# Design review: a minibinder against glycine cleavage system H protein

Target, glycine cleavage system H protein: MTVKYTPDHEWIELTGDDDIATVGITQHAQDALGDVVFVDLPAVGATLEQKAIAGVVESVKAAADLYAPVSGSVIDVNEALRADPSLANSDPLGQGWFFKIKLSDRAQFDALLDGPAYEQLVQNS

Starting binder: SEEKREALEYLEEALERNIRRADKALEALRAGEPGEGQHILDRGYAQNAIEKWKAYIEEVKSQ

In silico complex, binder last:
């Protein structure tokens, strides 16, 4: 189980050897956004390129694009989150996950920020 | 105030986006497009957001 981060405040967790990862927003992202009211998620079966817009998070304060941390194919989306967008606020690292992606390029994942690097980025912001 | 005006502009844009999402889902249903169950859900999610955005807009206007 390995967790990586992007400068756009997404987390991505790879739990096994099957190159299937889960994507969500960090605690910092949900705190900055405020109450999330609507999420737009990618279509299951879509092919995403790293840094492409995968969806949108709409809060009481702002609409923020959700970017794909890595290239791959979307294999699942969190329908519970679509039904209850407040899960992005109450449990951003768990039940508030956004989508699952099958990686097409493992090196992209390996190059993402680890926890210490992400925390340093947030502190310097 | 300028801050109140800017907040209302954002909230009204967010409301309009969700009205368009609901309308798109309804158009798909009326056209008989495949995935009827998903179109029903998409419309419902957008309608829920519309209700929340309207409530936030009214709250800001009352300030």
């Amino acid at each position: 189980m390995t967790v990586k981060y992007t400068p756009d405040h997404e987390w991505i967790e790879l739990t096994g050897d099957d190159d299937i990862a889960t994507v969500g927003i960090t605690q910092h992202a949900q705190d900055a956004l405020g109450d999330v009211v609507f999420v737009d998620l990618p279509a299951v079966g879509a092919t995403l390129e790293q840094k492409a817009i995968a969806g949108v998070v709409e809060s009481v304060k702002a609409a923020a694009d959700l970017y794909a941390p890595v290239s791959g194919s979307v294999i699942d989306v969190n329908e519970a989150l679509r039904a209850d967008p407040s899960l992005a606020n109450s449990d951003p690292l768990g039940q508030g996950w956004f989508f699952k992606i099958k990686l097409s390029d493992r090196a992209q994942f390996d190059a993402l920020l680890d926890g210490p690097a992400y925390e340093q980025l947030v502190q310097n912001s | 105030s300028e801050e109140k005006r800017e907040a209302l502009e954002y909230l009204e844009e967010a409301l309009e986006r969700n009205i368009r999402r609901a309308d798109k889902a309804l158009e798909a249903l009326r056209a008989g497009e495949p995935g009827e169950g998903q179109h029903i859900l998409d419309r419902g999610y957008a309608q829920n957001a519309i209700e929340k955005w309207k409530a936030y807009i009214e709250e800001v206007k009352s300030q």

All structures and shifts in binding described here are computed predictions, not measurements.

## 1. A46G

A46G removes the methyl group of Ala46, on the binder's second helix, which grazes target Phe38. For binding, the change is predicted to be highly detrimental. The variant has no reliable placement on the target. So slight a contact hardly explains this, though glycine may also destabilize the helix.

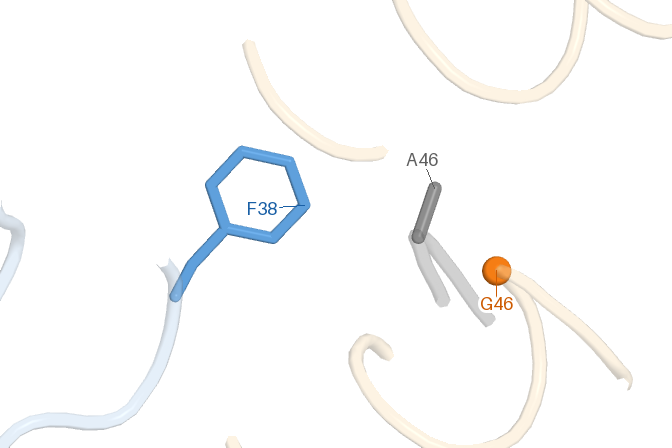
A46G overlaid on the parent's pose near target Phe38, with the old side chain gray, the new orange and target residues blue. Each close-up shows one of several predicted models, with close polar atoms joined by dashes; the discussion ignores those that don't recur across predictions.

## 2. Y45V

Binder Tyr45, on the second helix, hydrogen-bonds to target Glu79 and rests against Arg82 and Ala83. Should Y45V be made, recognition of the target is expected to deteriorate. Valine meets target Phe38 and Arg82, but binder Ala49 loses Phe38. Tyrosine's reach and hydroxyl are probably both missed.

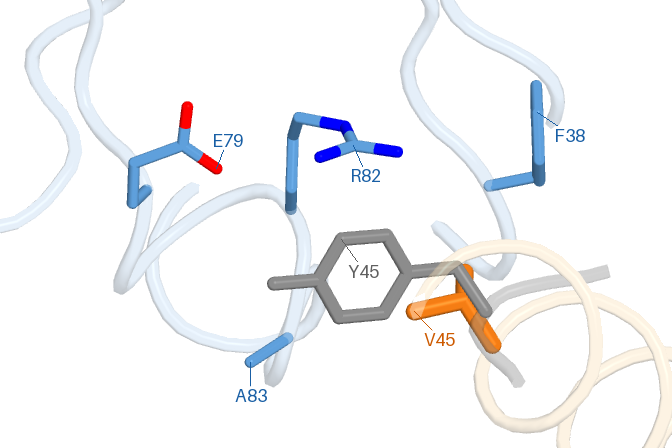
Y45V with target Phe38, Glu79, Arg82 and Ala83.

## 3. E13Q+L41K

This design changes Glu13 on the binder's first helix and Leu41 on its second, neither in lasting contact with the target. Against the parent sequence, E13Q+L41K wins by a wide margin on predicted affinity. Gln13 stays out of contact, while Lys41 brushes target Glu79. A more positive binder may suit this site's acidic residues, but neither change can be credited alone. Both are carried forward.

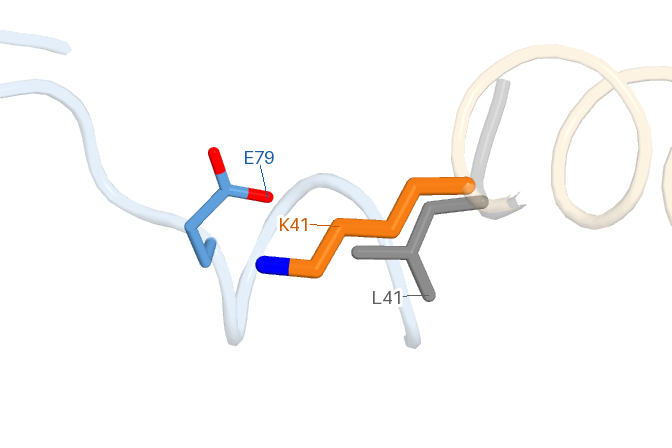
L41K beside target Glu79.

## 4. Y45E

Y45E puts an acid in place of the binder tyrosine spanning target Glu79, Arg82 and Ala83. With it, the binder is predicted to hold the target far more loosely. No dependable bound arrangement emerges. Glutamate likely forfeits the ring's packing and repels target Glu79.

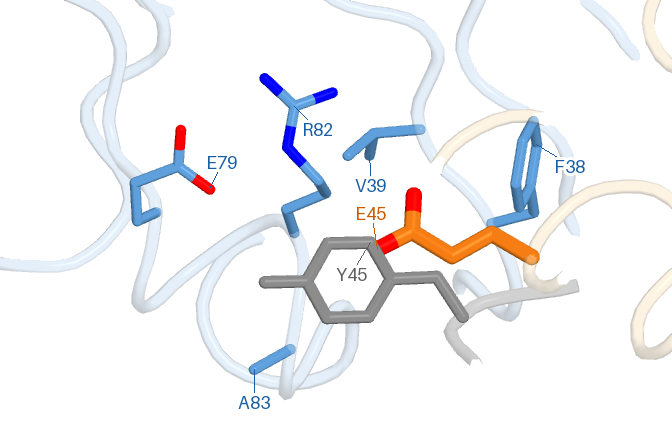
Y45E with target Phe38, Glu79, Arg82 and Ala83.

## 5. Y10F+A49Q

Binder Tyr10, on the first helix, hydrogen-bonds to the target backbone at Ser59, Ala62 and Ala63 and lies against Val60, Lys61 and Ala62. Binder Ala49, on the second, touches target Phe38. Under Y10F+A49Q, the modelled interface becomes much weaker. The binder's position is uncertain, and the missing hydroxyl, crowding by glutamine or both could be responsible.

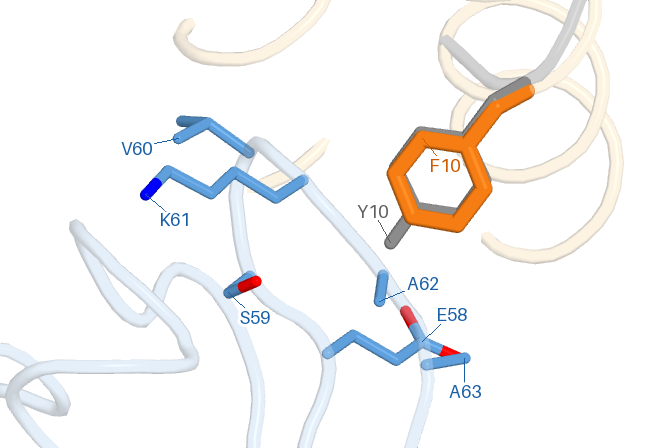
Y10F overlaid on the parent's pose beside target Glu58 through Ala63.

## 6. Y10E

Y10E replaces the same binder tyrosine, which lies along the target loop at Val60 and Lys61. As far as predicted binding goes, this is very detrimental. Glu10 keeps no stable contact, plausibly because it has no ring and cannot donate hydrogen bonds to backbone carbonyls.

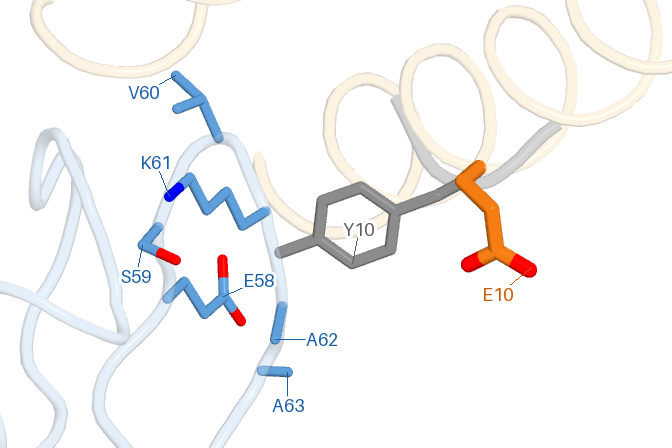
Y10E beside target Glu58 through Ala63.

## 7. N18H+Y45N

Binder Asn18, on the first helix, hydrogen-bonds to target Glu58, while binder Tyr45 engages the target helix bearing Glu79. Should N18H+Y45N be made, recognition is predicted to deteriorate sharply. The complex takes no convincing shape. Asparagine may be too short to stand in for tyrosine, but this design cannot separate the changes.

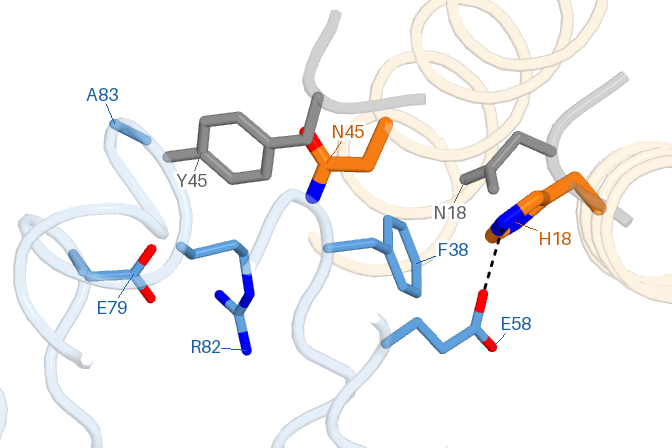
N18H+Y45N with target Phe38, Glu58, Glu79, Arg82 and Ala83.

## 8. Y10H

Y10H gives the binder a smaller ring where Tyr10 bonds to the backbone of target Ser59, Ala62 and Ala63. Against the parent sequence, the variant wins on computed affinity. His10 bonds to the backbone of target Ser59, Val60 and Ala62 and leans on Lys61 and Ala62. A ring that can donate hydrogen bonds seems to suit this loop. The change is kept.

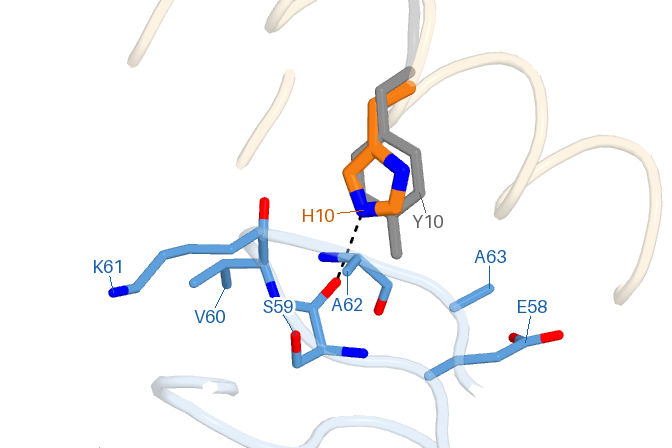
Y10H beside target Glu58 through Ala63.

## 9. Q38F

Binder Gln38, on the second helix, only skims target Glu79 and Arg82. Once Q38F is made, the binder is expected to bind much more loosely. It cannot be placed with confidence. A bulky nonpolar ring may sit poorly beside these charged residues.

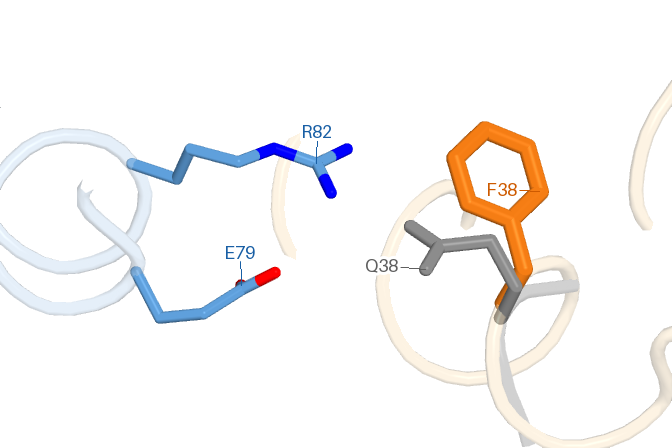
Q38F overlaid on the parent's pose near target Glu79 and Arg82.

## 10. A49W

Binder Ala49 sets its methyl group against target Phe38. Under A49W, the interface is predicted to become far weaker. No trustworthy binding mode appears, probably because tryptophan needs more room than this close approach allows.

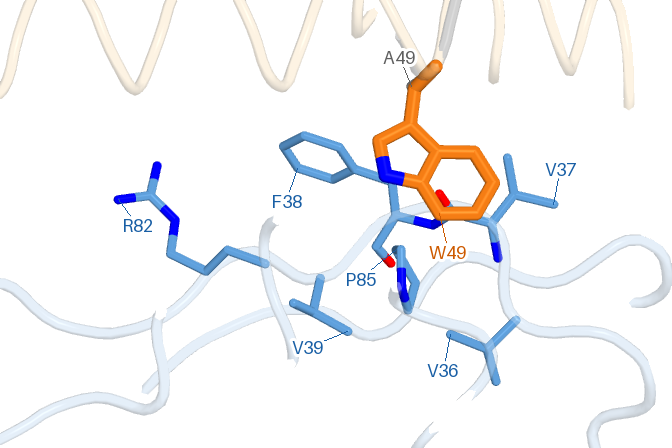
A49W overlaid on the parent's pose among target Val36 through Val39, Arg82 and Pro85.

## 11. K52E

K52E reverses the charge of Lys52, on the binder's second helix, which lies against target Val37. For predicted binding, the change is neutral. Glu52 keeps that contact, suggesting that the side chain's carbon stem matters more than its charge. The parent sequence retains lysine.

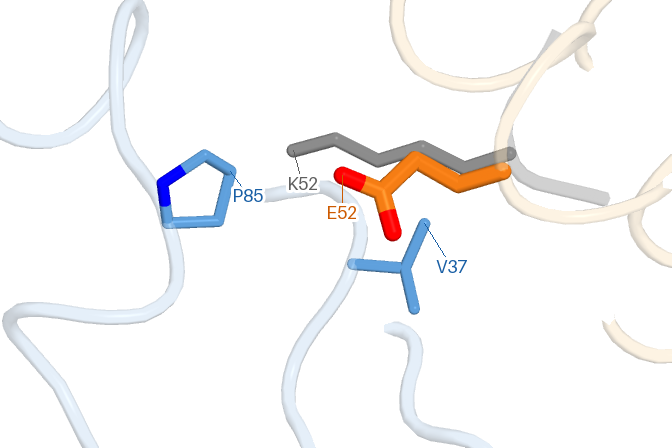
K52E with target Val37 and Pro85.

## 12. W53F

Binder Trp53, on the second helix, covers target Val37, Glu58, Ser59 and Val60. Should W53F be made, recognition is expected to improve. Phe53 keeps these contacts except Val60, which binder Leu11 now meets. Binder His10 gains packing against target Ala63 but loses its bond to the Val60 backbone. The smaller ring may let its neighbours settle more comfortably, and it joins the parent sequence.

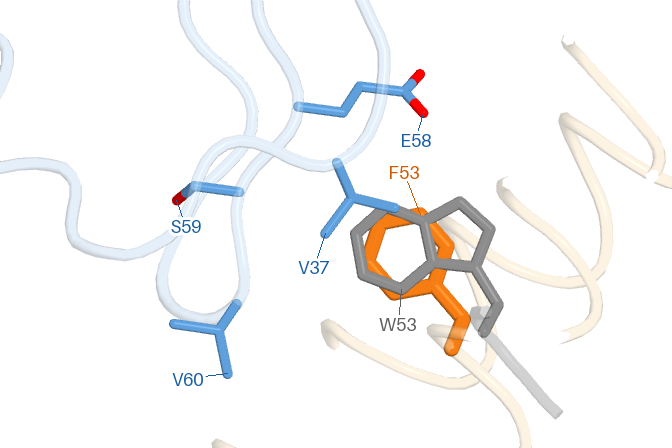
W53F with target Val37, Glu58, Ser59 and Val60.

## 13. N18H

Binder Asn18 touches target Phe38 and hydrogen-bonds to Glu58. Against the parent sequence, N18H alone loses heavily on predicted affinity. His18 preserves both interactions, but binder His10 parts from target Ala63, and binder Phe53 from target Glu58 and Ser59. The larger residue may keep its own partners while shifting the rest of the interface.

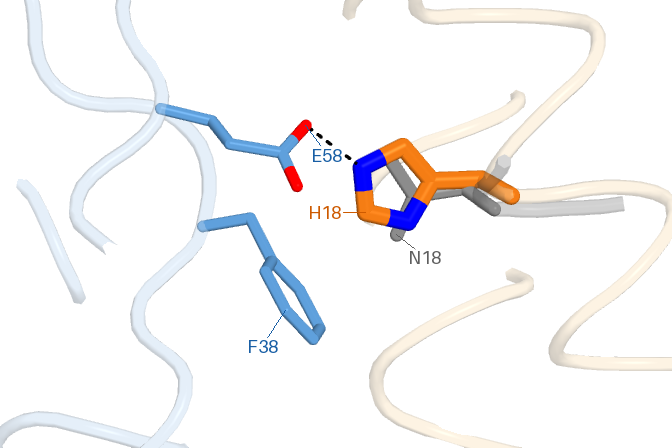
N18H with target Phe38 and Glu58.

## 14. H10E+R17K

On the binder's first helix, His10 bonds to the backbone of target Ser59 and Ala62, and Arg17 forms a salt bridge with target Glu58. With H10E+R17K in place, modelled binding is far looser. Lys17 keeps the bridge, but Glu10 has no lasting contact and binder Phe53 loses target Glu58. Design 6 makes glutamate the likelier cause, although lysine is not tested alone.

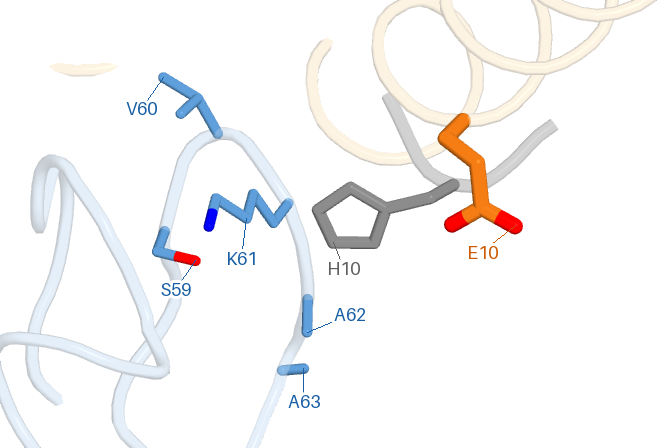
H10E beside target Ser59 through Ala63.

## 15. A46Y

Binder Ala46 lies just within reach of target Phe38. Under A46Y, the computed interface becomes much weaker. Tyr46 packs against that ring and binder Tyr56 gains target Val37, but binder Phe53 loses target Ser59. Despite the new contacts, the bulk may push the helix out of position.

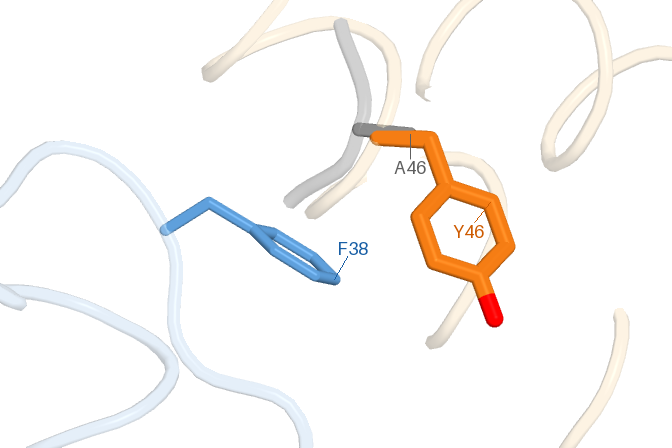
A46Y beside target Phe38.

## 16. Q38S

Q38S shortens the binder glutamine that brushes target Glu79 and Arg82. As far as binding goes, the prediction is neutral. Ser38 makes no persistent contact, so those touches look dispensable, and design 9 more likely reflects what phenylalanine adds. Gln38 stays.

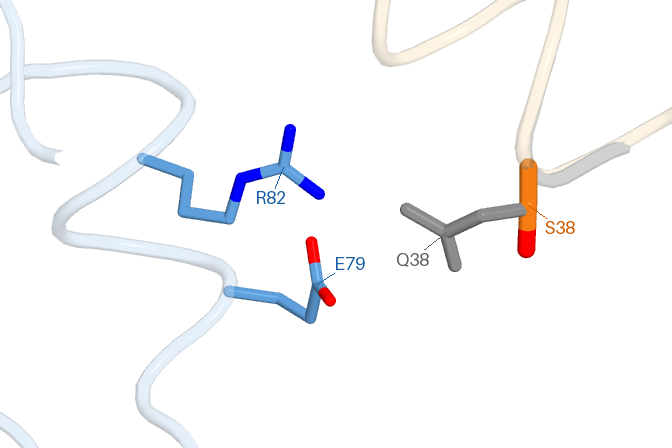
Q38S near target Glu79 and Arg82.

## 17. R17Y

Binder Arg17 pairs its charge with target Glu58. Should R17Y be made, recognition is predicted to deteriorate greatly. Tyr17 only grazes that glutamate, and binder Phe53 loses touch with it. The missing salt bridge is the likely cause.

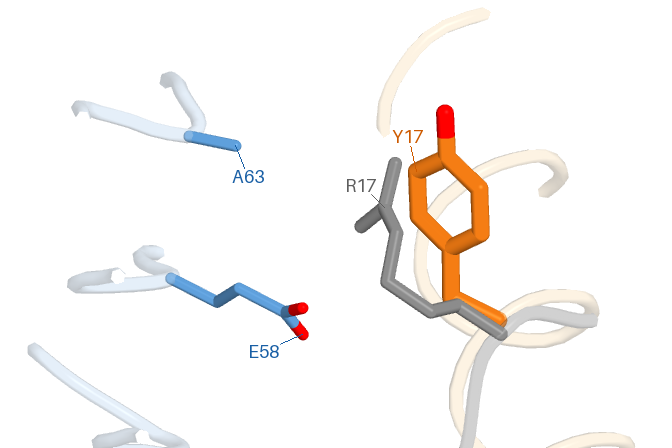
R17Y with target Glu58 and Ala63.

## 18. H10Y

H10Y restores the starting residue where binder His10 bonds to the backbone of target Ser59 and Ala62. Against the parent sequence, the variant roughly ties on predicted affinity. Tyr10 adds a backbone bond to target Ala63 and packing against Val60, while binder Phe53 loses target Glu58. Histidine's advantage in design 8 may therefore depend on binder Trp53, since replaced. His10 is retained.

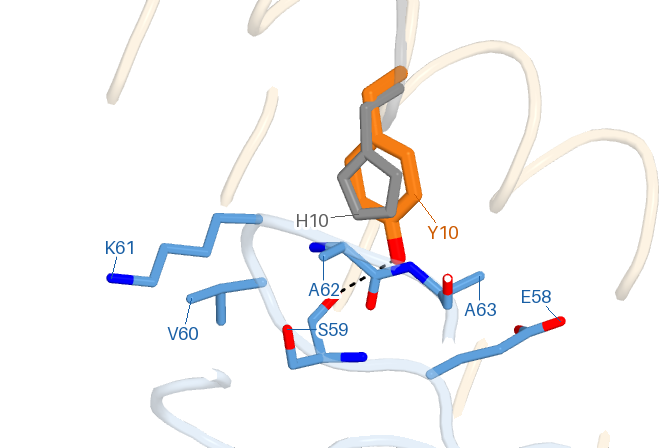
H10Y beside target Glu58 through Ala63.

## 19. A46H

A46H puts a polar ring where binder Ala46 lightly meets target Phe38. Once it is made, the binder is expected to bind far more loosely. Its placement becomes unreliable. Together with the glycine and tyrosine designs, this suggests a need for a small, helix-favoring residue.

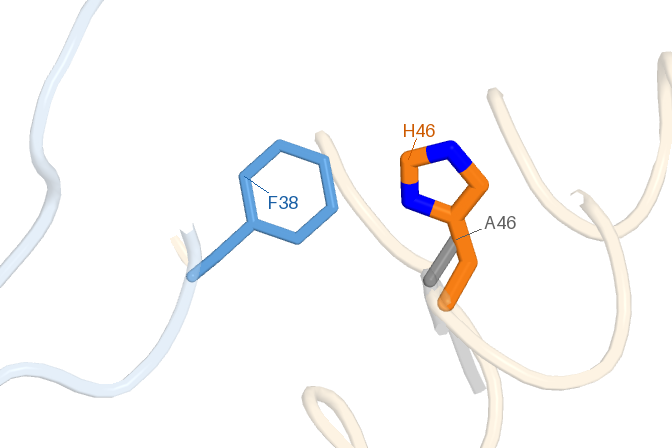
A46H beside target Phe38.

## The resulting binder

The best sequence is design 12, carrying Y10H+E13Q+L41K+W53F: SEEKREALEHLEQALERNIRRADKALEALRAGEPGEGQHIKDRGYAQNAIEKFKAYIEEVKSQ

It is predicted to bind far better than the starting binder, and its interface is modelled with confidence.

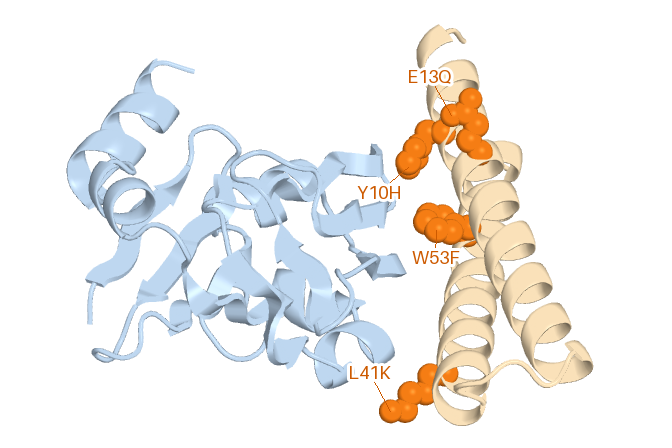
The final complex, with the target pale blue, the binder pale orange and side chains that differ from the start as orange spheres.

## What this target wants

On the binder's first helix, the predictions favor a hydrogen-bonding ring, histidine or tyrosine, at position 10, facing the target backbone from Ser59 to Ala63. They also favor surrounding target Glu58 with a positive residue at 17 and a compact asparagine at 18. On the second helix, they favor Tyr45 across target Glu79, Arg82 and Ala83, alanines at 46 and 49 beside target Phe38, and phenylalanine over tryptophan at 53. Binder Gln13 and Lys41 help as a pair, possibly through charge.

The modelled interface also includes salt bridges from binder Arg21 to target Glu58 and from binder Asp42 to target Arg82. Binder Leu11 and Tyr56 rest against target Val60, with that tyrosine also hydrogen-bonding to target Asp35. These binder positions are never varied, so their importance is untested.

The predictions tolerate serine at binder position 38 and glutamate at 52. They disfavor glutamate at 10, tyrosine at 17, histidine at 18, phenylalanine at 38, smaller non-aromatic residues at 45, glycine at 46, and bulky rings at 46 or 49.